A glutamate in a loop, just ahead of a largely nonpolar stretch of helix, marks the binding site on this target, a response regulator receiver domain-containing protein from Methylobacteriaceae. The binder is a 116-residue nanobody. Nothing is measured in a lab: structures are predicted, and each effect is judged from the computed interface.

Target sequence: MDQPAPPAPRSDVRPDGTNDPRVLALVVESEAVLRIATADLLAEAGFEVLEAWSAPTATRQIELHTGLRLAIVDADLAGPQGRFVLAQEIAARRPDLSLIVLSAGLSPEPGDLPEQARFAQKPLSAALAREAWERIAR

Starting nanobody: QLQLVESGGGLVQAGGSLRLSCTASGSDVIEGWFRQGPGKEREFVAYILYQHQVMYYADSVKGRFTISRDNAKNTLYLQMNSLKSEDTAVYYCAADVGLPTMTPVWGKGTRVTVSS

Backbone model:
């Protein structure tokens, strides 16, 4: 008896069954298992998902894809002293981009987050992914 | 080279419990559980951050499932309580091989069927 195959790649059919133009999101997360889990939730909500695992790779994706609408940014990426630096840099470069900052750590202090950003605890919830989709893809 | 072997799946009645195990052939860190139900996309179930002992759960399993790790045995566990028919799936463990550009290494899966 053959063992079950590994999990299939995500379908390229959108959740609502249409072929509408894709809405592009970026996931920035250094831990591969968690990065894929986050990307899967966004794809299930309807996003086409790009991935980055470091600040340089995130910056490159943002520069290459001017059509980006959402970035999910791991505050824990740079360690405790730089938790919000990448989010602030992204907001300065792309003030039109929707941002969600995820962390396992403490909630931000006033002024830590760029004004456009929302903070949430890890992991990204299905509800938050759907709320982002509804706000952005209307 | 790296092989992940899941075990502990089976047929169980709704409300029952199962404990899944995942053992790696190497020294890589096994960190998460995913599942794929019939006709569904892959779904994140649970994750444990190896060095910090921080656990994350999908909303659909919070309070019912517990992830844990025995570092001496290089074994990841998923305790599944209060099982529902919606939990029927093939369950896969996943390991991060330490290279941030790589996808996780997946186990071959263990089938869980929850009957009502």
């Amino acid at each position: 008896m053959d063992q079950p195959a590994p999990p299939a790649p995500r379908s390229d059919v959108r959740p609502d069954g249409t072929n509408d133009p894709r809405v592009l999101a970026l996931v920035v997360e250094s831990e591969a298992v968690l990065r894929i889990a986050t990307a899967d939730l966004l794809a299930e909500a309807g996003f086409e998902v790009l991935e980055a695992w470091s600040a340089p790779t995130a910056t490159r994706q943002i520069e290459l894809h001017t059509g980006l609408r959402l970035a999910i940014v791991d505050a824990d990426l740079a360690g405790p002293q730089g938790r919000f630096v990448l989010a602030q840099e992204i907001a300065a470069r792309r003030p039109d981009l929707s941002l969600i900052v995820l962390s396992a750590g403490l909630s931000p202090e006033p002024g830590d987050l760029p004004e456009q950003a929302r903070f949430a605890q890890k992991p990204l919830s299905a509800a938050l992914a759907r709320e982002a989709w509804e706000r952005i893809a209307r | 080279q790296l092989q992940l072997v899941e075990s502990g799946g089976g047929l169980v009645q709704a409300g029952g419990s199962l404990r899944l195990s995942c053992t790696a052939s190497g020294s890589d860190v096994i960190e998460g559980w995913f599942r794929q139900g019939p006709g569904k996309e892959r779904e994140f179930v649970a994750y444990i951050l190896y060095q910090h002992q921080v656990m994350y759960y999908a909303d659909s399993v919070k309070g019912r499932f517990t992830i844990s790790r025995d570092n001496a045995k290089n074994t990841l566990y998923l305790q599944m309580n209060s099982l529902k028919s919606e939990d029927t799936a093939v369950y896969y463990c996943a390991a991060d091989v330490g290279l941030p550009t790589m996808t996780p290494v997946w186990g071959k899966g263990t089938r869980v069927t929850v009957s009502s």

Numbering runs sequentially along each chain and follows no antibody scheme. The glutamate is target E31, and the helix includes target A32, V33, L34, I36, A37 and D40. At the start, binder F34, F44 and Y47 lie against this helix, binder Y47 hydrogen bonds to target E31, and binder R42 forms a salt bridge with target D40. Each variant is made from, and compared with, the best design so far, called the template.

A94I enlarges a side chain at the base of the binder's CDR3, and predicted binding is improved. Both alanine and isoleucine touch target V33, but the branched side chain probably fills the space beside it more completely. Binder F34 shifts from target V33 to I36 and binder R42 settles against target D40, while binder T103 and P104 lose target I36 and V33, respectively. This variant becomes the template.

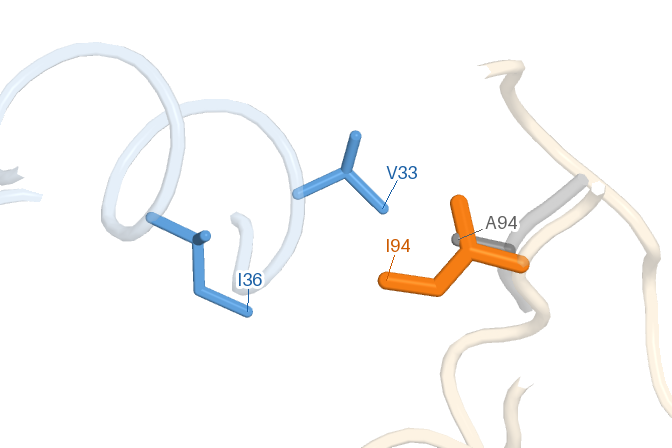
A94I is shown with target V33 and I36, the old side chain in gray, the new one in orange and the target's residues in blue. In every panel, a dashed line is a polar contact in that particular model; the text goes by what most predictions agree on, which may be fewer bonds.

Y56I, on the strand following CDR2, is favored by the calculation. Isoleucine keeps the tyrosine's contacts with target L34, K122 and P123, and binder F44 now reaches target L34 too, although binder K108 leaves target Q3. A leucine, a proline and the hydrocarbon stem of a lysine make a greasy patch, which may suit an aliphatic group better than a bulky phenol. The edit is carried forward.

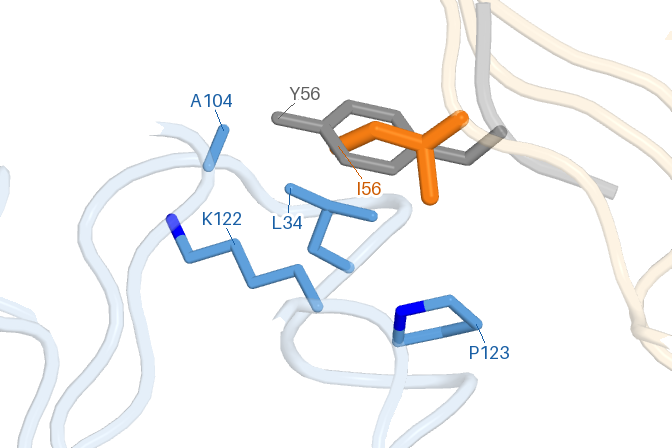
Y56I is shown with target L34, A104, K122 and P123.

With P100N in CDR3, predicted binding is much weaker. The proline rests on target W53, whereas asparagine finds no lasting partner, and binder M102 replaces T101 against that tryptophan. A polar amide is plausibly a poor substitute for a nonpolar side chain beside an indole ring. The template keeps P100.

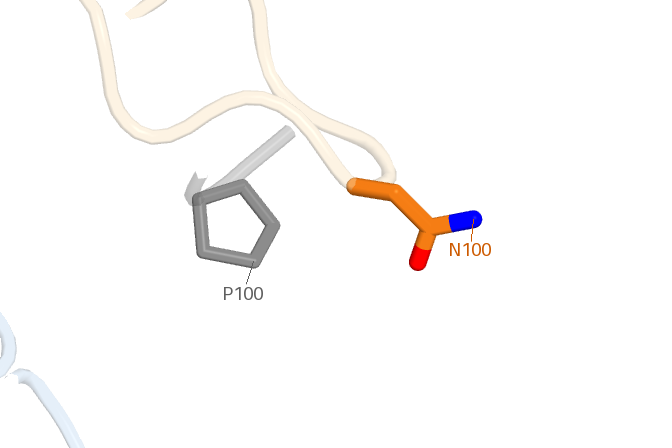
P100N is shown with the old binder laid onto the new pose and no target residue near enough to draw.

The predicted effect of P104Q, further along CDR3, is negative. Glutamine retains the proline's contact with target I36 and adds target A32, so the local contacts do not explain the drop. Elsewhere, binder E41 loses target R10, binder D96 moves from near target E31 onto A32, and binder M102 again displaces T101 at target W53. A change in loop shape may be responsible. The edit is dropped.

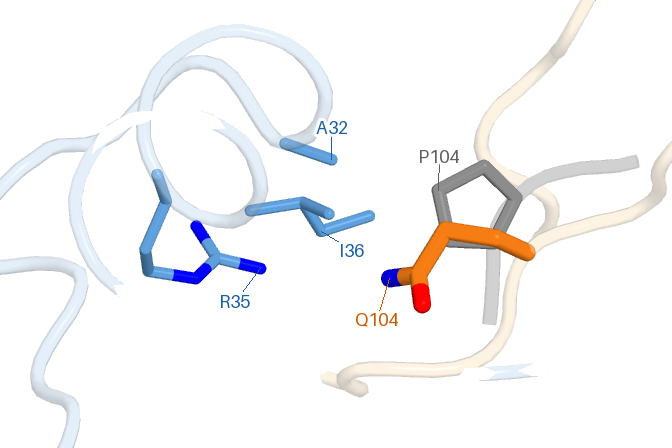
P104Q is shown with target A32, R35 and I36.

I56M leaves predicted binding essentially unchanged. Methionine covers target L34, K122 and P123 just as isoleucine does, though binder F44 no longer meets target L34. The patch seems to accept a flexible nonpolar chain about as readily as a branched one. I56 stays in the template.

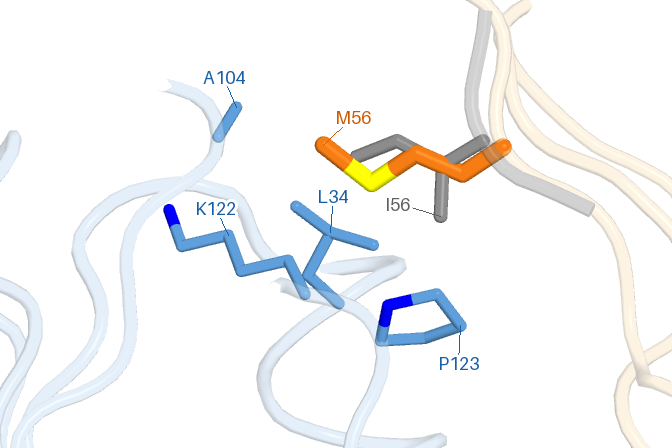
I56M is shown with target L34, A104, K122 and P123.

P100L, T101S and P104V change CDR3 together, and predicted binding is stronger. Leucine only grazes target W53, where proline had rested. Serine gives up the threonine's contact with that ring and makes a backbone hydrogen bond to target R35, while valine takes over the contact with target I36. Binder M102 gains target W53, and binder K108 regains target Q3. The gain cannot be assigned to any one edit, and all three enter the template.

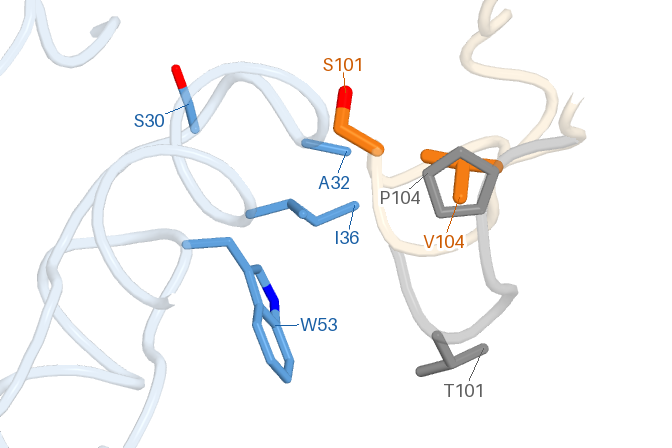
P104V and T101S are shown with target S30, A32, I36 and W53.

V104P alone restores the proline and is strongly disfavored by the calculation. Either residue touches target I36, but the hydrogen bond from binder S101 to target R35 disappears, as does the contact of binder K108 with target Q3. Proline restricts the backbone, so in this particular sequence it may hold the loop in a less suitable shape. The template retains V104.

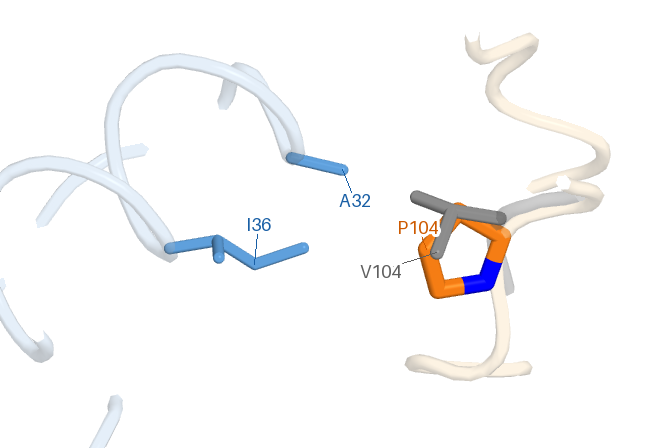
V104P is shown with target A32 and I36.

Combining E31Y in the binder's CDR1 with I94M and L100I greatly reduces predicted binding. In the template, binder E31 sits near the like charge of target E31, binder I94 lies on target V33, and binder L100 skims target W53. The variant cannot be placed reliably on the target, so its contacts cannot be read and no single edit can be blamed. None is kept.

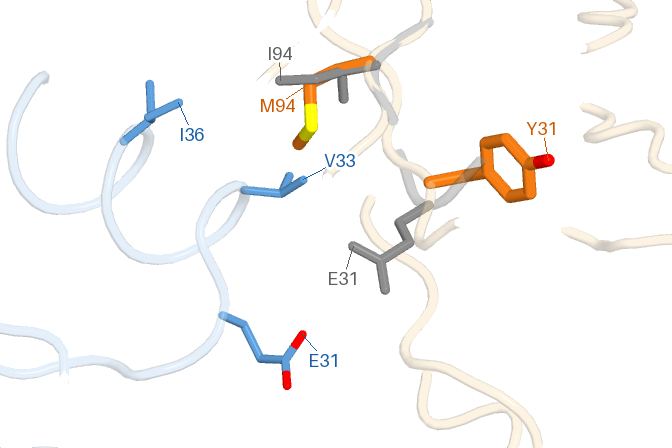
I94M and E31Y are shown with target E31, V33 and I36, the variant laid onto the earlier design's pose.

For S101T, the predicted effect is neutral. Threonine loses the backbone hydrogen bond to target R35 and has no consistent contact of its own. Binder M102 moves against target R35, and binder K108 parts from target Q3. The hydrogen bond appears to be either dispensable or offset by the new packing. The template stays as it is.

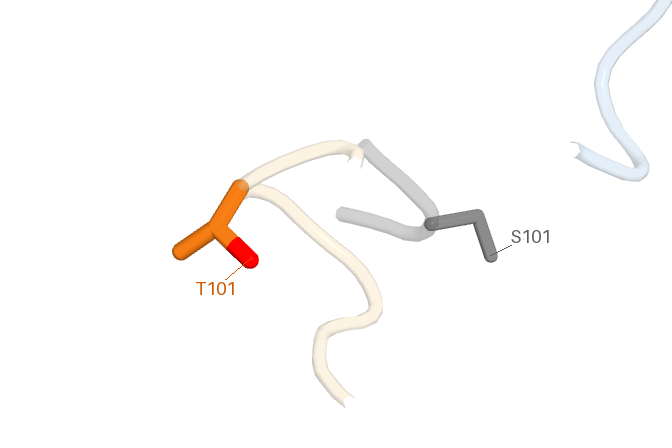
S101T is shown with the old binder laid onto the new pose and no target residue within drawing range.

I30K in CDR1, together with S101T and V104P, leaves predicted binding about the same. Where isoleucine had no stable contact, lysine forms a salt bridge with target E31, and binder E31 is no longer close to that acid. Position 101 loses its hydrogen bond to target R35, and proline stays on target I36. Since V104P alone is costly and S101T alone is neutral, the new charge pair may be compensating for the proline. The variant is not carried forward.

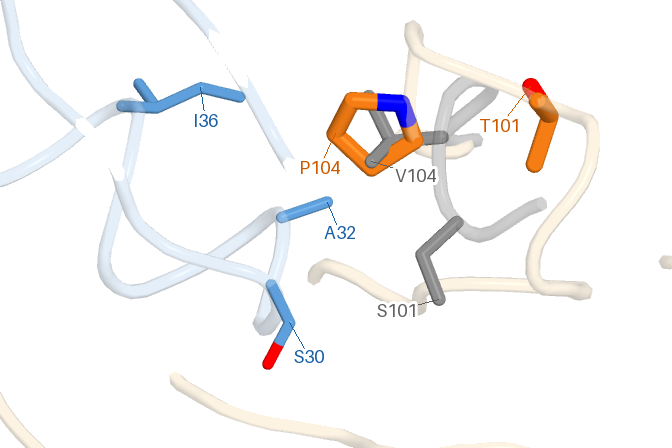
V104P and S101T are shown with target S30, A32 and I36.

L100P is neither favored nor disfavored by the calculation. The leucine's glancing contact with target W53 gives way to a backbone hydrogen bond with the same residue, and binder Q36 gains a hydrogen bond to the backbone of target A8. Proline and leucine, both nonpolar, appear interchangeable in this loop despite the added bonds. L100 remains.

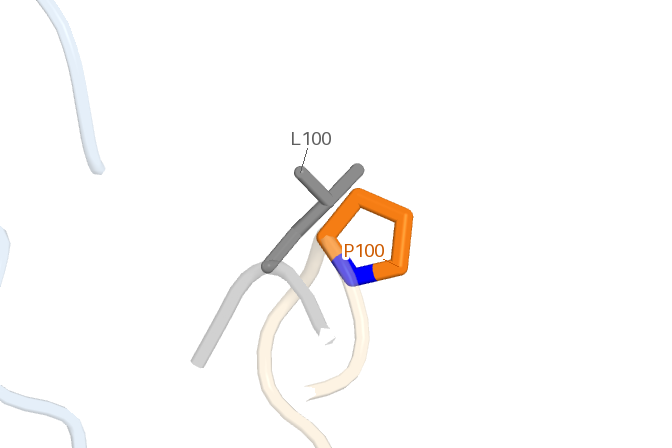
L100P is shown with no target residue close enough to be drawn.

Predicted binding is unchanged by I30S. Neither isoleucine nor serine holds a contact with the target, and a short, uncharged side chain cannot form the salt bridge that lysine makes with target E31. The template keeps I30.

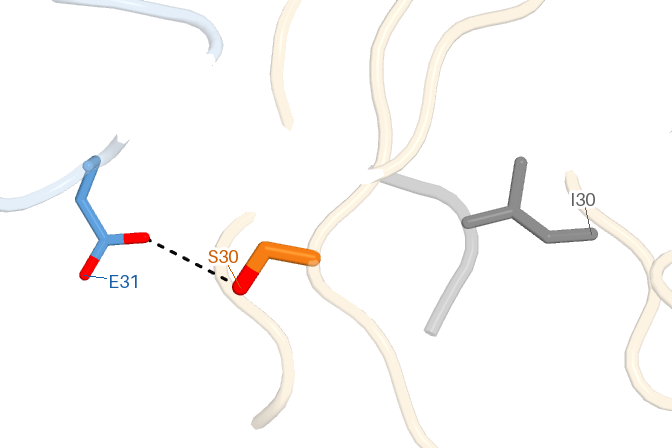
I30S is shown with target E31, the old binder laid onto the new pose.

I30K, I56L and V104P together have a positive predicted effect. The lysine both lies against target E31 and forms a salt bridge with it, and the close approach between the two chains' E31 residues disappears. Leucine holds target L34 and K122 but lets go of P123. Proline touches target A32 as well as I36, and binder S101 loses its bond to target R35. Because V104P alone is strongly disfavored on the same template, the gain presumably depends on I30K, I56L or both, though neither is tested alone. This variant becomes the template.

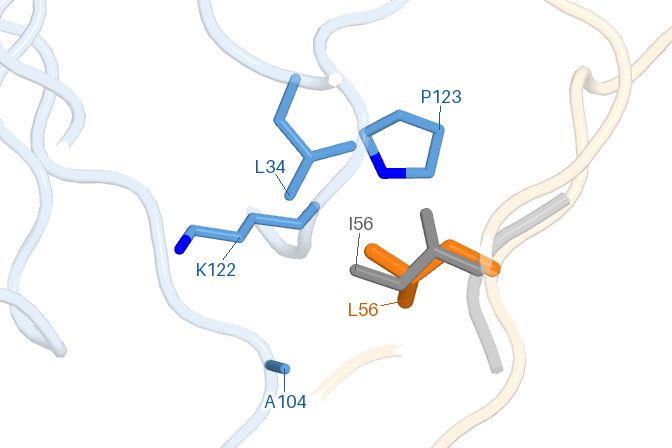
I56L is shown with target L34, A104, K122 and P123.

S101G makes no appreciable difference to predicted binding. Serine has no persistent target contact in this template, and glycine merely brushes target W53. Along with the threonine result, this suggests that the side chain at binder position 101 contributes little. S101 is retained.

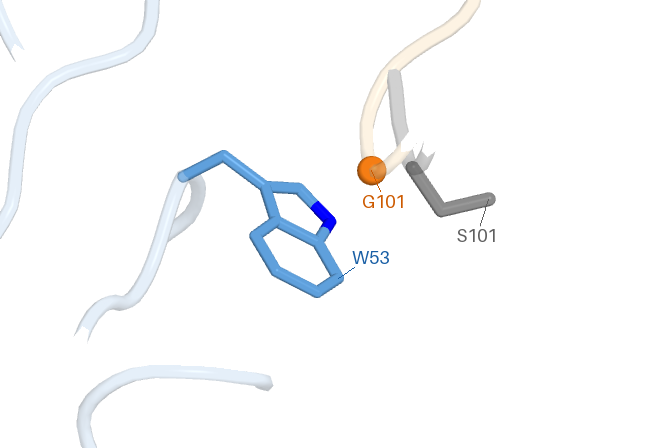
S101G is shown with target W53.

With Y50F in CDR2, predicted binding holds level. Tyrosine makes no regular contact with the target, whereas phenylalanine leans on target D76. A nonpolar ring has little to offer a carboxylate, which may be why the added contact brings no benefit. The template keeps Y50.

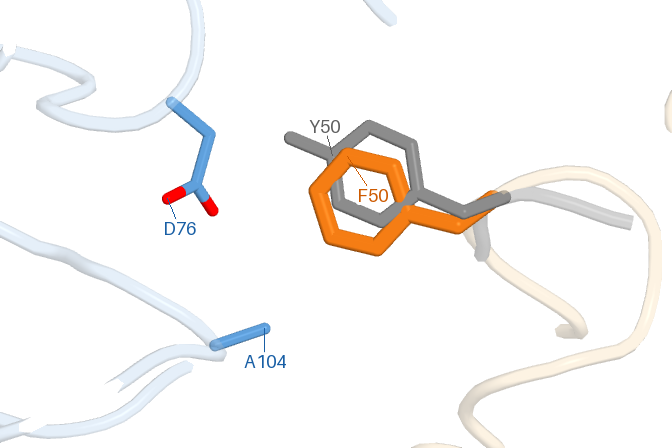
Y50F is shown with target D76 and A104.

A variant carrying Y50S, L56Y and I94A has much weaker predicted binding. Position 50 remains out of contact. Tyrosine at 56 meets target L34, K122 and P123, but binder F44 loses both L34 and P123. Alanine at 94 scarcely reaches target V33, and binder F34 moves back onto that valine. Binder R42 loses its packing against target D40, while binder D96 hydrogen bonds to the backbone of target A32 and nears the like charge of target E31. The loss fits the earlier single edits at 56 and 94, although a share for Y50S cannot be excluded. All three are discarded.

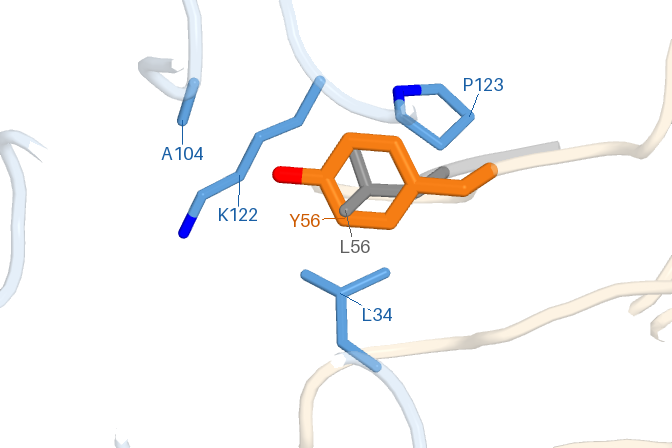
L56Y is shown with target L34, A104, K122 and P123.

V54W, toward the end of CDR2, is disfavored by the calculation. Valine makes only slight contact with target A104, while tryptophan lies across target A104 and G105. Elsewhere, binder R42 loses target P7 and binder E41 comes against target E44, another acid. The large ring may nudge the whole nanobody, adding local contact at a cost to the wider fit. V54 stays.

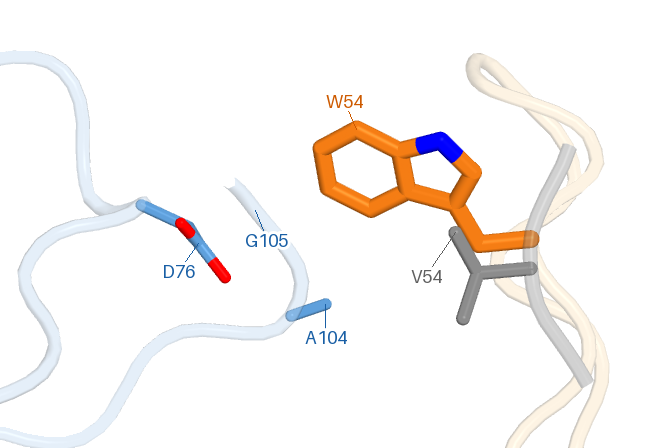
V54W is shown with target D76, A104 and G105.

L56D sharply reduces predicted binding. Leucine sits against target L34 and K122, but the aspartate variant yields no dependable pose from which to read contacts. Although aspartate could in principle pair with the lysine, the likely problem is a short, charged side chain on a patch that otherwise takes hydrophobic ones. The edit is not kept.

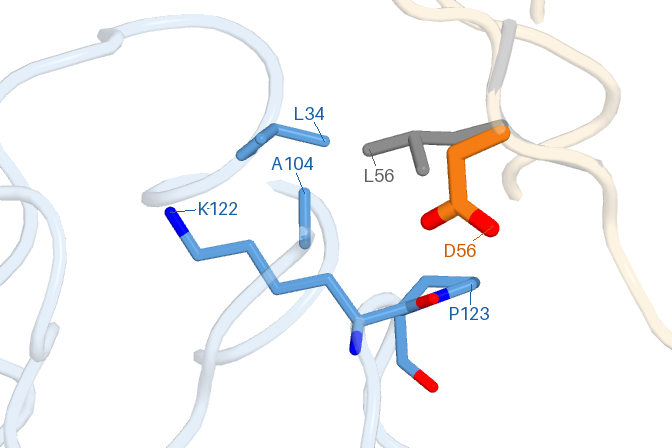
L56D is shown with target L34, A104, K122 and P123, the variant laid onto the earlier design's pose.

The best design overall is the template produced by I30K, I56L and V104P. It differs from the start by I30K, Y56L, A94I, P100L and T101S, and its predicted binding is much stronger, with a confidently modelled interface.

Final nanobody: QLQLVESGGGLVQAGGSLRLSCTASGSDVKEGWFRQGPGKEREFVAYILYQHQVMLYADSVKGRFTISRDNAKNTLYLQMNSLKSEDTAVYYCIADVGLLSMTPVWGKGTRVTVSS

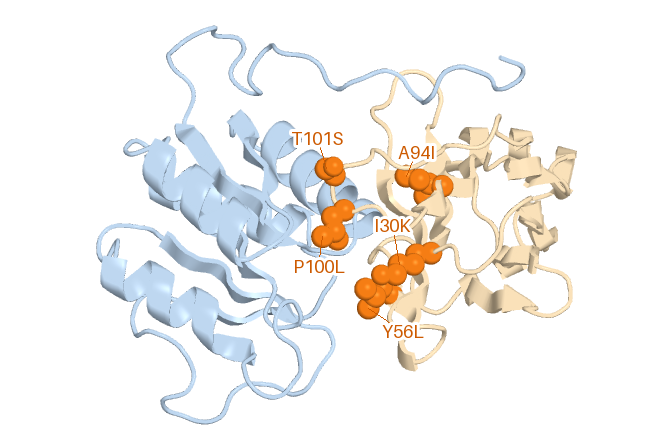
The whole final complex is shown with the target in pale blue, the binder in pale orange and the side chains that differ from the start as orange spheres.

The predictions favor a binder that covers the target's helix with close-fitting nonpolar side chains. Binder position 94 does better with isoleucine than alanine against target V33. Position 56 suits a medium-sized hydrophobic residue, such as leucine, isoleucine or methionine, against target L34 and K122. Binder F34, F44 and Y47 complete this surface, while binder R42 pairs with target D40, and binder E41, Y92 and W106 hold the target's N-terminal segment at P6, P7 and R10. These supporting residues are never edited, so their roles rest on modelled contacts alone.

Around target E31, the favored design supplies a salt bridge from binder K30, a hydrogen bond from Y47 and packing from L49, though the lysine is only ever tested alongside other edits. In CDR3, the predictions accept proline or leucine at 100 and several small residues at 101. Valine or proline at 104 can cover target I36, but the choice depends strongly on the rest of the sequence. The calculations argue against aspartate or tyrosine at 56, alanine at 94, asparagine at 100, glutamine at 104 and tryptophan at 54, and they do not reliably reward extra contacts at the edge of the site.